# Editing an antibody against a DUF1573 domain

The starting design is an antibody Fv that settles into no clearly defined position on its target, a DUF1573 domain-containing protein from Bacteroides. Every structure and binding outcome here is computed, not measured.

Target: MISENLIDLGEFFLTIPQHCTFTLKNVGDDLLVIDDVITSCGCTSVVYSREPVQPGKSLDLAVTYKADHPEHFNKTITVYCNVPDSPLQLKITGDAQ

Starting design: VH: DVQLKQSGPGLVQPSQSLSITCTVSGFSLTSDEVHWVRQSPGKGLEWLGVIWGRGLLDYNAAFISRLTISKDNSKSQVFFKMNSLQANDTGIYYCGRGIPARAIDYWGQGTSVTVSS VL: DIQMTQTTSSLSASLGDRVTISCRASQDINNRLNWYQQKPDGTVKLLIYYATNLQSGVPSRFSGSGSGTDYSLTISNLEQEDIATYFCQQLFITSSTFGGGTKLEIK

Folding the sequences together gives this model.
């Protein structure tokens, strides 16, 4: 299903948006459909294709995080999809300076 | 703001083809999908198909043999073509913008189609 | 394959009433259900997505509930502008089907 549910963005300056990618692999026999992706704050945005994912294929969730003040952060990305374990929880962490 | 404007003929002869153009504004066809739905007196609302942002297509199985959806991203236009129309294809045909949960938040004004017998 | 049933095709109620419209799926759809309002002029509006989430700009008197195969749309404190036909929509896998609709009338 997913190989990694936490990404540490490390240290970065506030004026530089950070980017990372979560990859969801469809290991089932049916099409994987993403119903919704919800972030814990507006500082995190996620771009993804809503096209169904064929068995054996993968979907990339492209994440952009932009801090507006210095902080150590831990943000949650919630993925609703057509699998029994939905919703899936993904997290990003880091230190904005 | 988001708009979907539909054009196309309202009166169609039996066995002819229906063509509707949905011109969109306020969003990009490269990111958001467009659904097609019709409404008829006998069957209410029927989902016909969707064209996804990257161009994948899904059709209602009952229509797949005679329905073609395509688009031109640069012109912000989605094209709907259905062949071999019969009287029971009479109804109002809508295009609509897909959002998460495969909901349709903005609908076109509808194209009233009458298939004369 | 998934059949959506709205057994009540027409419903009459008074202003200020609490109205519940039901929708049943032929199999578990795990909250993958949306609700739409169609006004008499044909205009269609999304009300509820993913069974319970209120669409932006929709009055809070609308709410969705249910799970599994049974879902409901509730309108509290019915207003004149709520005269419409209400449709549910399932969104399982790549296909979608609508319920037959429930026409809501005042009086």
């Amino acid at each position: 299903m997913i190989s990694e549910n936490l990404i540490d963005l490390g240290e970065f300056f506030l004026t530089i948006p950070q980017h990372c990618t979560f990859t969801l692999k469809n290991v089932g026999d049916d099409l994987l459909v993403i119903d919704d992706v919800i972030t814990s704050c507006g500082c995190t945005s996620v771009v993804y294709s809503r096209e169904p994912v064929q068995p054996g294929k993968s979907l990339d969730l492209a994440v952009t995080y932009k801090a507006d003040h210095p902080e150590h952060f831990n943000k949650t990305i919630t993925v609703y999809c057509n699998v029994p374990d939905s919703p899936l929880q993904l997290k990003i962490t880091g230190d904005a300076q | 703001d988001v708009q979907l404007k539909q054009s196309g003929p309202g009166l169609v002869q039996p066995s002819q083809s229906l063509s509707i153009t949905c011109t969109v504004s306020g969003f990009s066809l490269t990111s958001d999908e467009v659904h097609w739905v019709r409404q008829s007196p006998g069957k209410g609302l029927e989902w016909l198909g969707v064209i996804w942002g990257r161009g994948l297509l899904d059709y209602n199985a009952a229509f797949i043999s005679r329905l073609t959806i395509s688009k031109d991203n640069s012109k912000s236009q989605v094209f709907f073509k259905m062949n071999s129309l019969q009287a029971n294809d009479t109804g109002i045909y809508y295009c609509g913008r897909g959002i998460p949960a495969r909901a349709i938040d903005y609908w076109g004004q509808g194209t009233s189609v009458t298939v004369s017998s | 394959d998934i059949q959506m049933t709205q057994t009540t095709s027409s419903l009459s109620a008074s202003l200020g009433d609490r109205v519940t419209i039901s929708c049943r799926a032929s199999q578990d759809i795990n909250n993958r259900l949306n609700w739409y309002q169609q006004k008499p002029d044909g205009t269609v509006k999304l009300l509820i997505y993913y069974a319970t989430n209120l669409q932006s700009g929709v009055p809070s008197r609308f709410s969705g509930s249910g799970s599994g195969t049974d879902y409901s749309l509730t309108i509290s404190n019915l207003e004149q502008e709520d005269i419409a036909t209400y449709f549910c929509q399932q969104l399982f896998i790549t296909s979608s089907t609508f319920g037959g609709g429930t026409k809501l009338e005042i009086k």

Numbering is sequential along each chain. Antibody residues are marked heavy or light; unmarked residues are the target's. Each trial edits the parent sequence, the best design so far.

## Trial 1: heavy G98D, light L91F and T94V

These CDR-H3 and CDR-L3 positions have no reliable contacts. Can I order this variant without worrying about losing predicted binding?

Result: No, binding likely drops. The position of the antibody stays uncertain, so contacts offer no explanation.

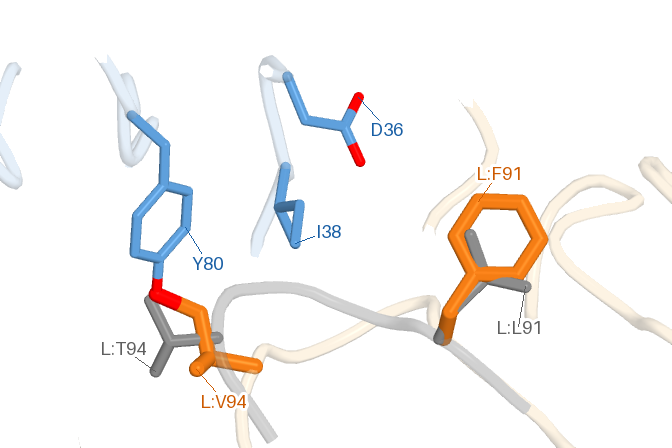
Light T94V and L91F near target D36, I38 and Y80, with the old binder overlaid on the new pose (old side chains gray, new orange, target blue). Throughout, dashed lines are the polar contacts of just the one model drawn; the description keeps to bonds found in a majority of the models.

## Trial 2: heavy G98F, light R32L

Hydrophobic side chains replace a CDR-H3 glycine and a CDR-L1 arginine, neither with a known partner. Is the predicted effect on affinity enhancing, neutral or detrimental?

Result: Detrimental. Again, no dependable interface emerges to show why.

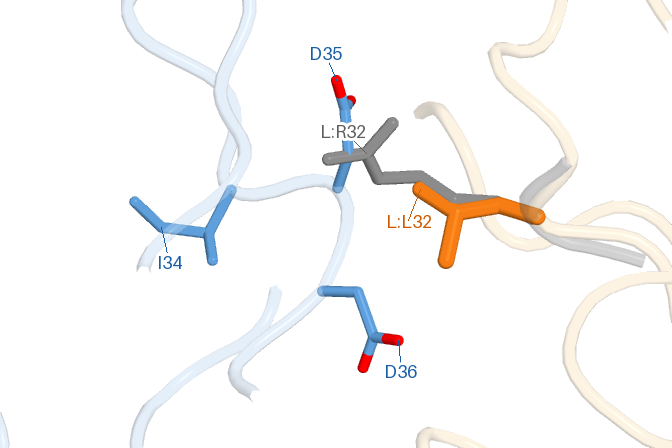
Light R32L near target I34, D35 and D36, with the old binder overlaid on the new pose.

## Trial 3: heavy P100R and A101Y

Two CDR-H3 residues without established contacts grow larger. Is the variant predicted to bind more tightly than the parent sequence?

Result: Yes, more tightly, and both edits are kept. Heavy R100 rests against D36, while heavy Y101 lies on D35 and D36 and forms a backbone-to-backbone hydrogen bond with D35. The pair probably anchors the loop to this acidic strand.

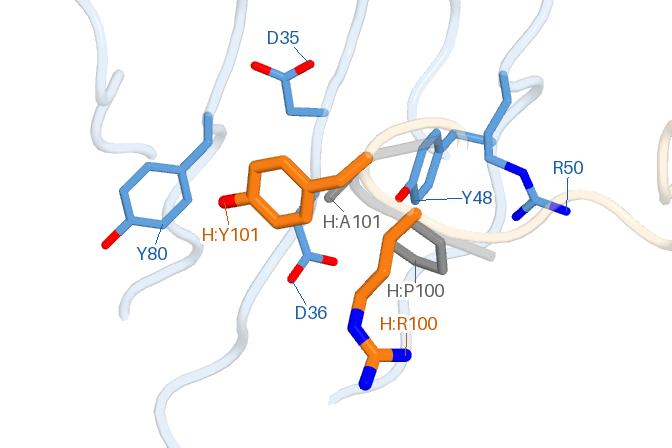
Heavy P100R and A101Y with target D35, D36, Y48, R50 and Y80.

## Trial 4: heavy D32Y, R100P and Y101P

Heavy D32 in CDR-H1 forms a salt bridge with R50, and the other two residues hold the D35–D36 strand. Is this variant predicted to bind worse than the parent sequence?

Result: Yes, far worse, with no settled pose. Tyrosine cannot form the salt bridge, and proline at heavy 101 has no backbone NH to donate, so two anchors may fail together.

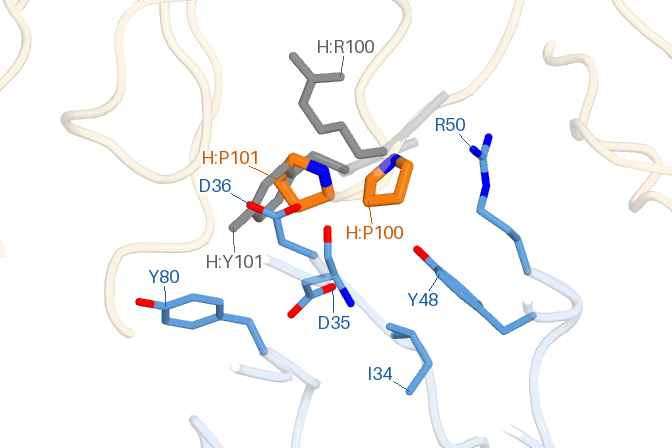
Heavy R100P and Y101P with target D35, D36, R50 and Y80.

## Trial 5: heavy R54Y, light R32K

Heavy R54 in CDR-H2 grazes S49 and E51. Light R32 forms a salt bridge with D35 and hydrogen-bonds to the C81 backbone. Can I order these edits and expect to keep binding?

Result: No, predicted binding falls sharply and the pose becomes uncertain. Lysine keeps the charge but may not span both partners as arginine does; the tyrosine could also be responsible.

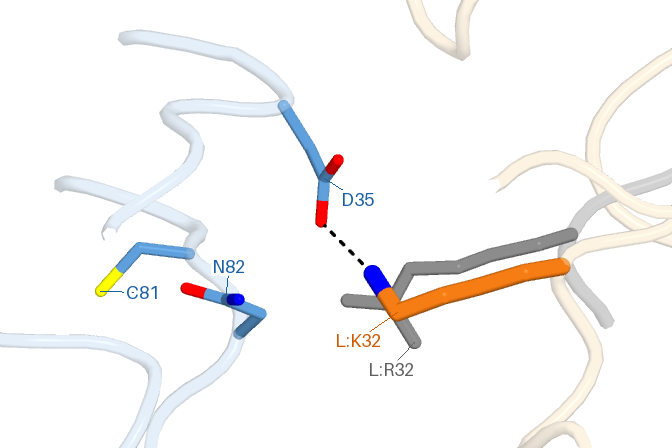
Light R32K with target D35, C81 and N82.

## Trial 6: heavy R54L and L56F

In CDR-H2, heavy R54 brushes S49 and E51, and heavy L56 leans on E51. How would you classify the predicted effect on affinity?

Result: Neutral, so the parent sequence stays. Heavy L54 contacts E51, the heavy 53 and 54 backbones hydrogen-bond to it, and heavy F56 covers L31, P52 and Q54. These gains may be offset by losing the light R32–D35 salt bridge and the heavy G98 backbone bond to R50.

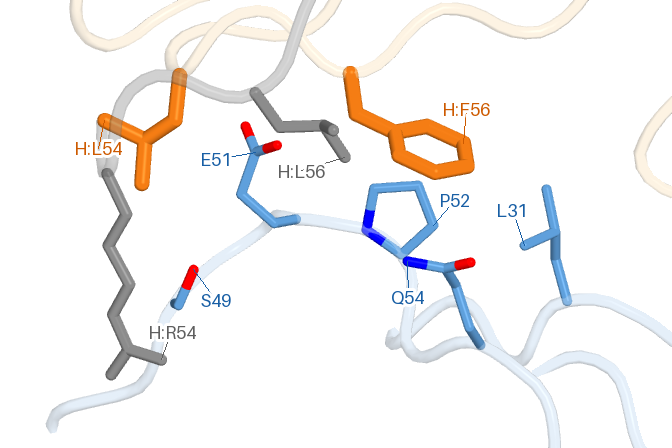
Heavy L56F and R54L with target L31, S49, E51, P52 and Q54.

## Trial 7: heavy D32Q and E33Q

Both CDR-H1 acids form salt bridges with R50, and heavy E33 also presses against it. Is this variant expected to bind more tightly than the parent sequence?

Result: No, much less tightly, and without a clear pose. Glutamine can hydrogen-bond but is uncharged, and neutralizing both acids at once probably loosens the hold on R50.

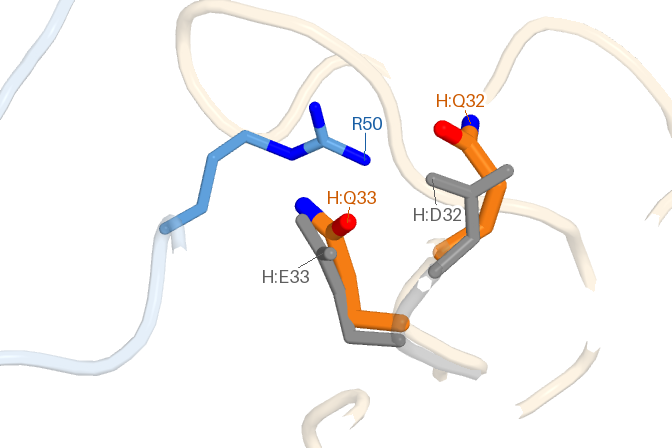
Heavy E33Q and D32Q near target R50, with the variant overlaid on the earlier pose.

## Trial 8: heavy E33G and W52F

Heavy E33 pairs with R50, while heavy W52 in CDR-H2 lies across R50, E51 and P52. Is the variant worse at binding than the parent sequence, as modelled?

Result: Yes, much worse, and its placement is unresolved. Removing one side chain and shrinking the other may leave too little surface against this loop.

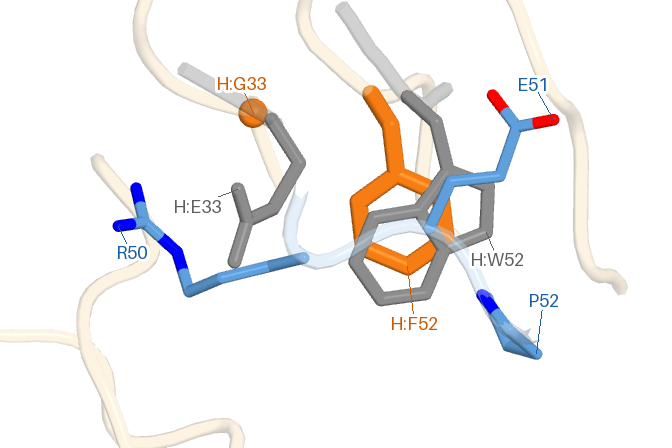
Heavy W52F and E33G near target R50, E51 and P52, with the variant overlaid on the earlier pose.

## Trial 9: heavy R54S

Heavy R54 makes only glancing contact with S49 and E51. Can I order the serine variant without risking predicted binding?

Result: Yes, binding should improve, and the edit carries forward. Heavy S54 hydrogen-bonds to E51, and light R32 gains contact with N82. In this pose, a short hydroxyl side chain seems to meet E51 better than the long arginine does.

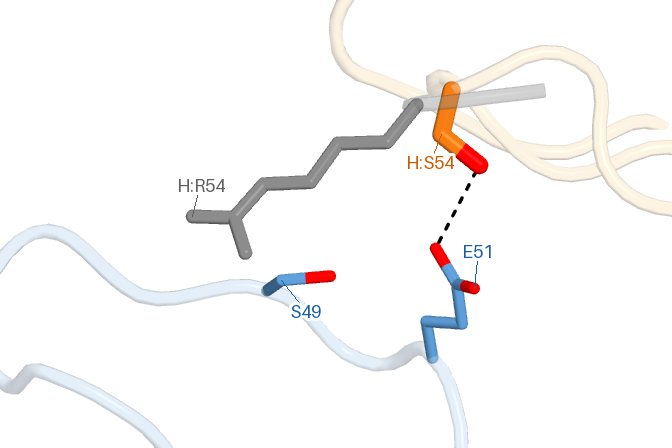
Heavy R54S with target S49 and E51.

## Trial 10: heavy G53S, light R32Y

Heavy G53 in CDR-H2 has no lasting contact. Light R32 forms a salt bridge with D35 and touches N82. Is the computed effect on affinity enhancing, neutral or detrimental?

Result: Enhancing, and both edits stay. Light Y32 lies against D35 and hydrogen-bonds to it, heavy S53 skims S49, and light I93 reaches P52. A ring with a hydroxyl plausibly makes up for the lost charge, though neither edit is tested alone.

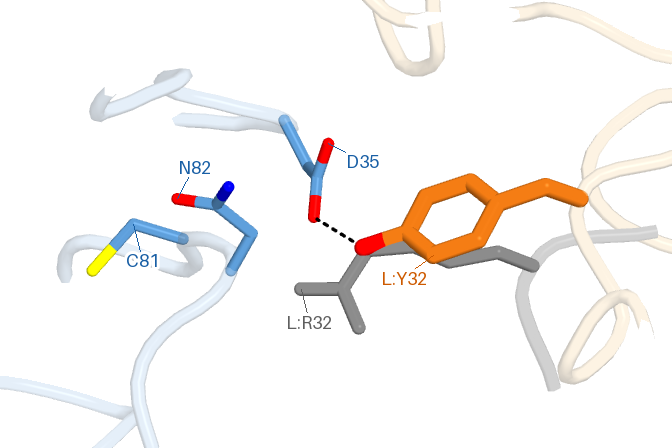
Light R32Y with target D35, C81 and N82.

## Trial 11: heavy D58V, light Y32L

Heavy D58 in CDR-H2 just reaches P52, while light Y32 contacts and hydrogen-bonds to D35. Does the variant bind more tightly than the parent sequence in the prediction?

Result: No, less tightly. Light L32 only grazes D35, as heavy V58 does L31. Heavy L56 gains P52, but heavy E33 and R100 stop resting on R50 and D36, respectively. Leucine's inability to hydrogen-bond through its side chain likely contributes.

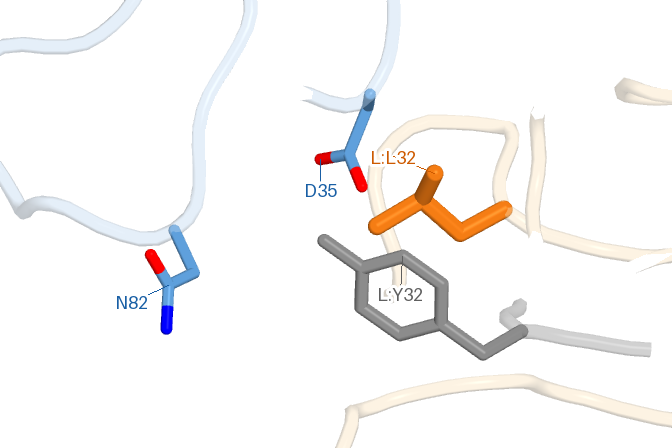
Light Y32L with target D35 and N82.

## Trial 12: heavy S54R and R100P, light L91T

Heavy S54 hydrogen-bonds to E51, heavy R100 touches D36, and light L91 in CDR-L3 has no consistent partner. Is this variant expected to bind worse than the parent sequence?

Result: No, it is better, and all three edits are kept. The pose shifts. Heavy P100 sits against D35 and R50, and heavy R54 contacts E51, bonding to it through its own backbone. Light T91 makes no stable contact.

Heavy S53 gains a hydrogen bond to E51, heavy L56 reaches L31, and heavy W52 trades R50 and E51 for V33. Heavy E33 no longer presses against R50 but keeps its salt bridge. Two edits restore starting residues, which suggests that their value depends on their surroundings.

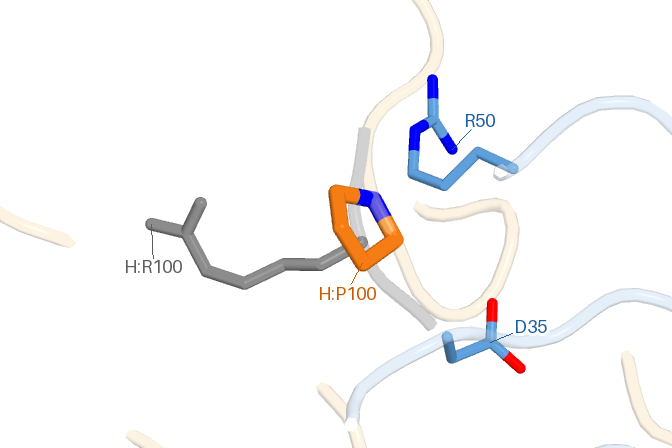
Heavy R100P with target D35 and R50, with the old binder overlaid on the new pose.

## Trial 13: heavy E33N and L56Q

Heavy E33 forms a salt bridge with R50, and heavy L56 lies against L31 and Q54. Can I order these edits without worrying about binding?

Result: Yes, predicted binding holds about steady, and the parent sequence stays. Heavy N33 loses R50, as does heavy P100, and heavy R102 loses V33 and its D35 salt bridge. Possibly in compensation, heavy Q56 touches P52 and hydrogen-bonds to Q54, while light T94 gains L31.

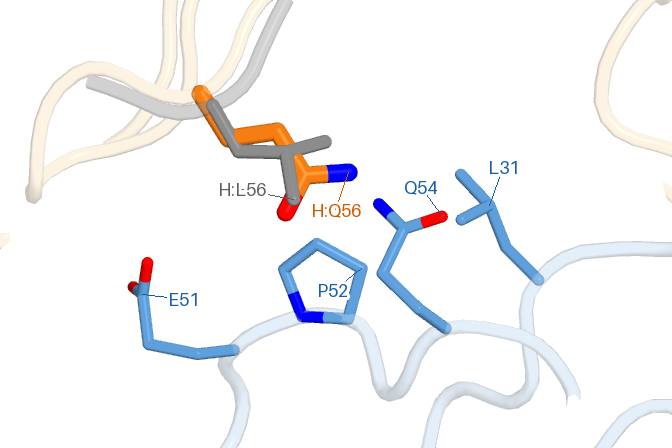
Heavy L56Q with target L31, E51, P52 and Q54.

## Trial 14: heavy I99L and Y101M

In CDR-H3, heavy I99 brushes R50. Heavy Y101 rests on D35 and Y80, with its backbone bonded to D35. How would you classify the expected effect on affinity?

Result: Strongly detrimental. The new residues touch the same partners, but the backbone bond disappears. So do the heavy E33–R50 salt bridge and the contacts of heavy L56 with Q54 and heavy P100 with D35. Either edit may disturb the loop's shape.

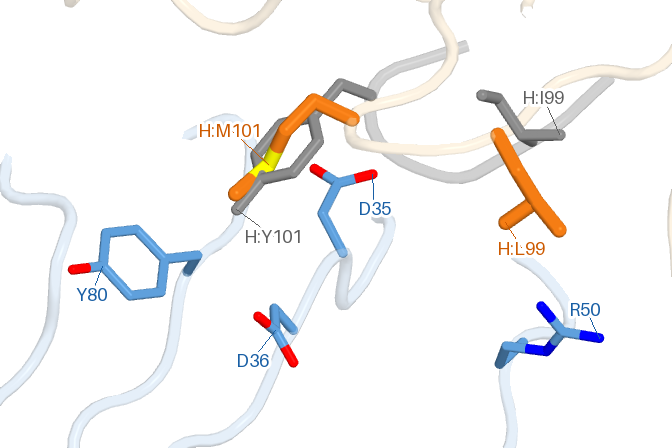
Heavy Y101M and I99L with target D35, D36, R50 and Y80.

## Trial 15: heavy Y101R, light F92Y

Heavy Y101 spans D35 and Y80. Light F92 in CDR-L3 covers N82, V83 and P84, and its backbone bonds to N82. Is the variant predicted to bind more tightly than the parent sequence?

Result: No, less tightly. Heavy R101 adds a hydrogen bond to the D35 backbone but loses Y80, and light Y92 loses P84. The extra bond apparently cannot repay the lost ring contacts.

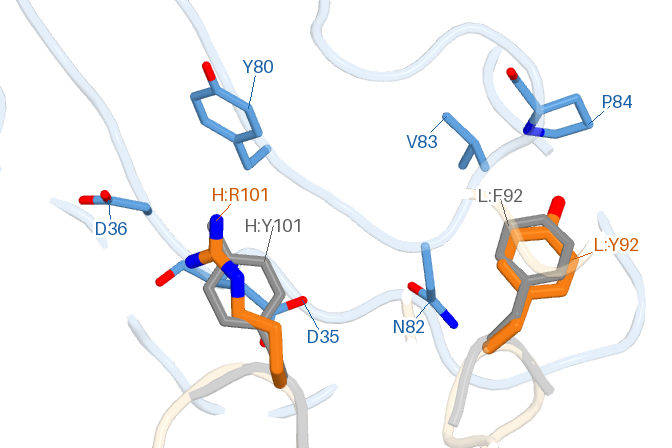
Light F92Y and heavy Y101R with target D35, Y80, N82, V83 and P84.

## Trial 16: heavy G98L and I99L, light F92L

Heavy G98 and I99 lightly touch R50, while light F92 covers N82 through P84. Is predicted binding worse than for the parent sequence?

Result: Yes, far worse. Both heavy leucines miss R50, the heavy E33 salt bridge breaks, and light L92 keeps N82 and V83 but loses P84. Heavy I99L also features in trial 14, making it a suspect, though it is never isolated.

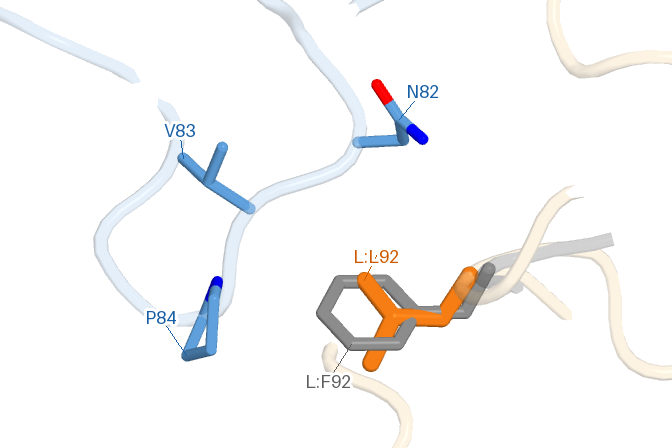
Light F92L with target N82, V83 and P84.

## Trial 17: heavy P100E, light T94L

Heavy P100 rests on D35 and R50. Light T94 in CDR-L3 touches D30 and hydrogen-bonds to it through backbone and side chain. Can I order this variant and expect binding to survive?

Result: No, predicted binding drops steeply and no pose is well supported. Glutamate may be repelled by D35, and leucine lacks the hydroxyl that bonds to D30.

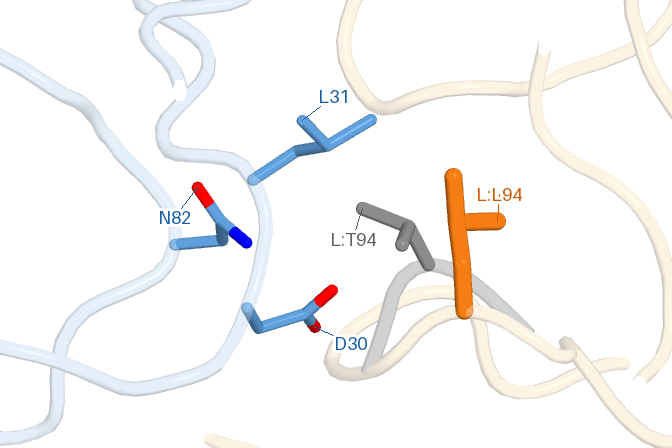
Light T94L near target D30, L31 and N82, with the variant overlaid on the earlier pose.

## The best design

The trial 12 design is best overall, with a well-defined modelled interface and far better predicted binding than the start. Its net edits are heavy G53S and A101Y and light R32Y and L91T.

Final design: VH: DVQLKQSGPGLVQPSQSLSITCTVSGFSLTSDEVHWVRQSPGKGLEWLGVIWSRGLLDYNAAFISRLTISKDNSKSQVFFKMNSLQANDTGIYYCGRGIPYRAIDYWGQGTSVTVSS VL: DIQMTQTTSSLSASLGDRVTISCRASQDINNYLNWYQQKPDGTVKLLIYYATNLQSGVPSRFSGSGSGTDYSLTISNLEQEDIATYFCQQTFITSSTFGGGTKLEIK

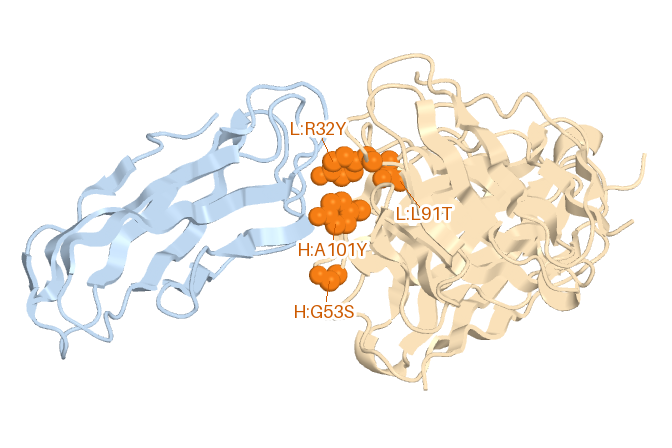
The final complex, with the target pale blue, the binder pale orange and side chains that differ from the start as orange spheres.

## What this target wants

The predictions favor surrounding D35 with tyrosines at heavy 101 and light 32, proline at heavy 100 and a salt bridge from heavy R102. Heavy Y101 and light Y50 also contact Y80, while light Y32 bonds to the C81 and N82 backbones.

Nearby, they favor phenylalanine at light 92 over N82–P84, threonine's hydroxyl at light 94 for D30, and light N30 bonding to the V83 and S86 backbones. Heavy W52 and L56 supply hydrophobic surface for V33, P52 and L31, although glutamine at heavy 56 is tolerated in one combination. E51 takes hydrogen bonds from heavy S53 and the heavy 54 backbone. R50 pairs with heavy E33, a bridge that appears replaceable.

The predictions discourage neutralizing both CDR-H1 acids, replacing heavy G98, I99 or Y101, placing an acid at heavy 100, and putting leucine at light 32, 92 or 94. These warnings all come from combined edits, so blame on any single residue remains an inference.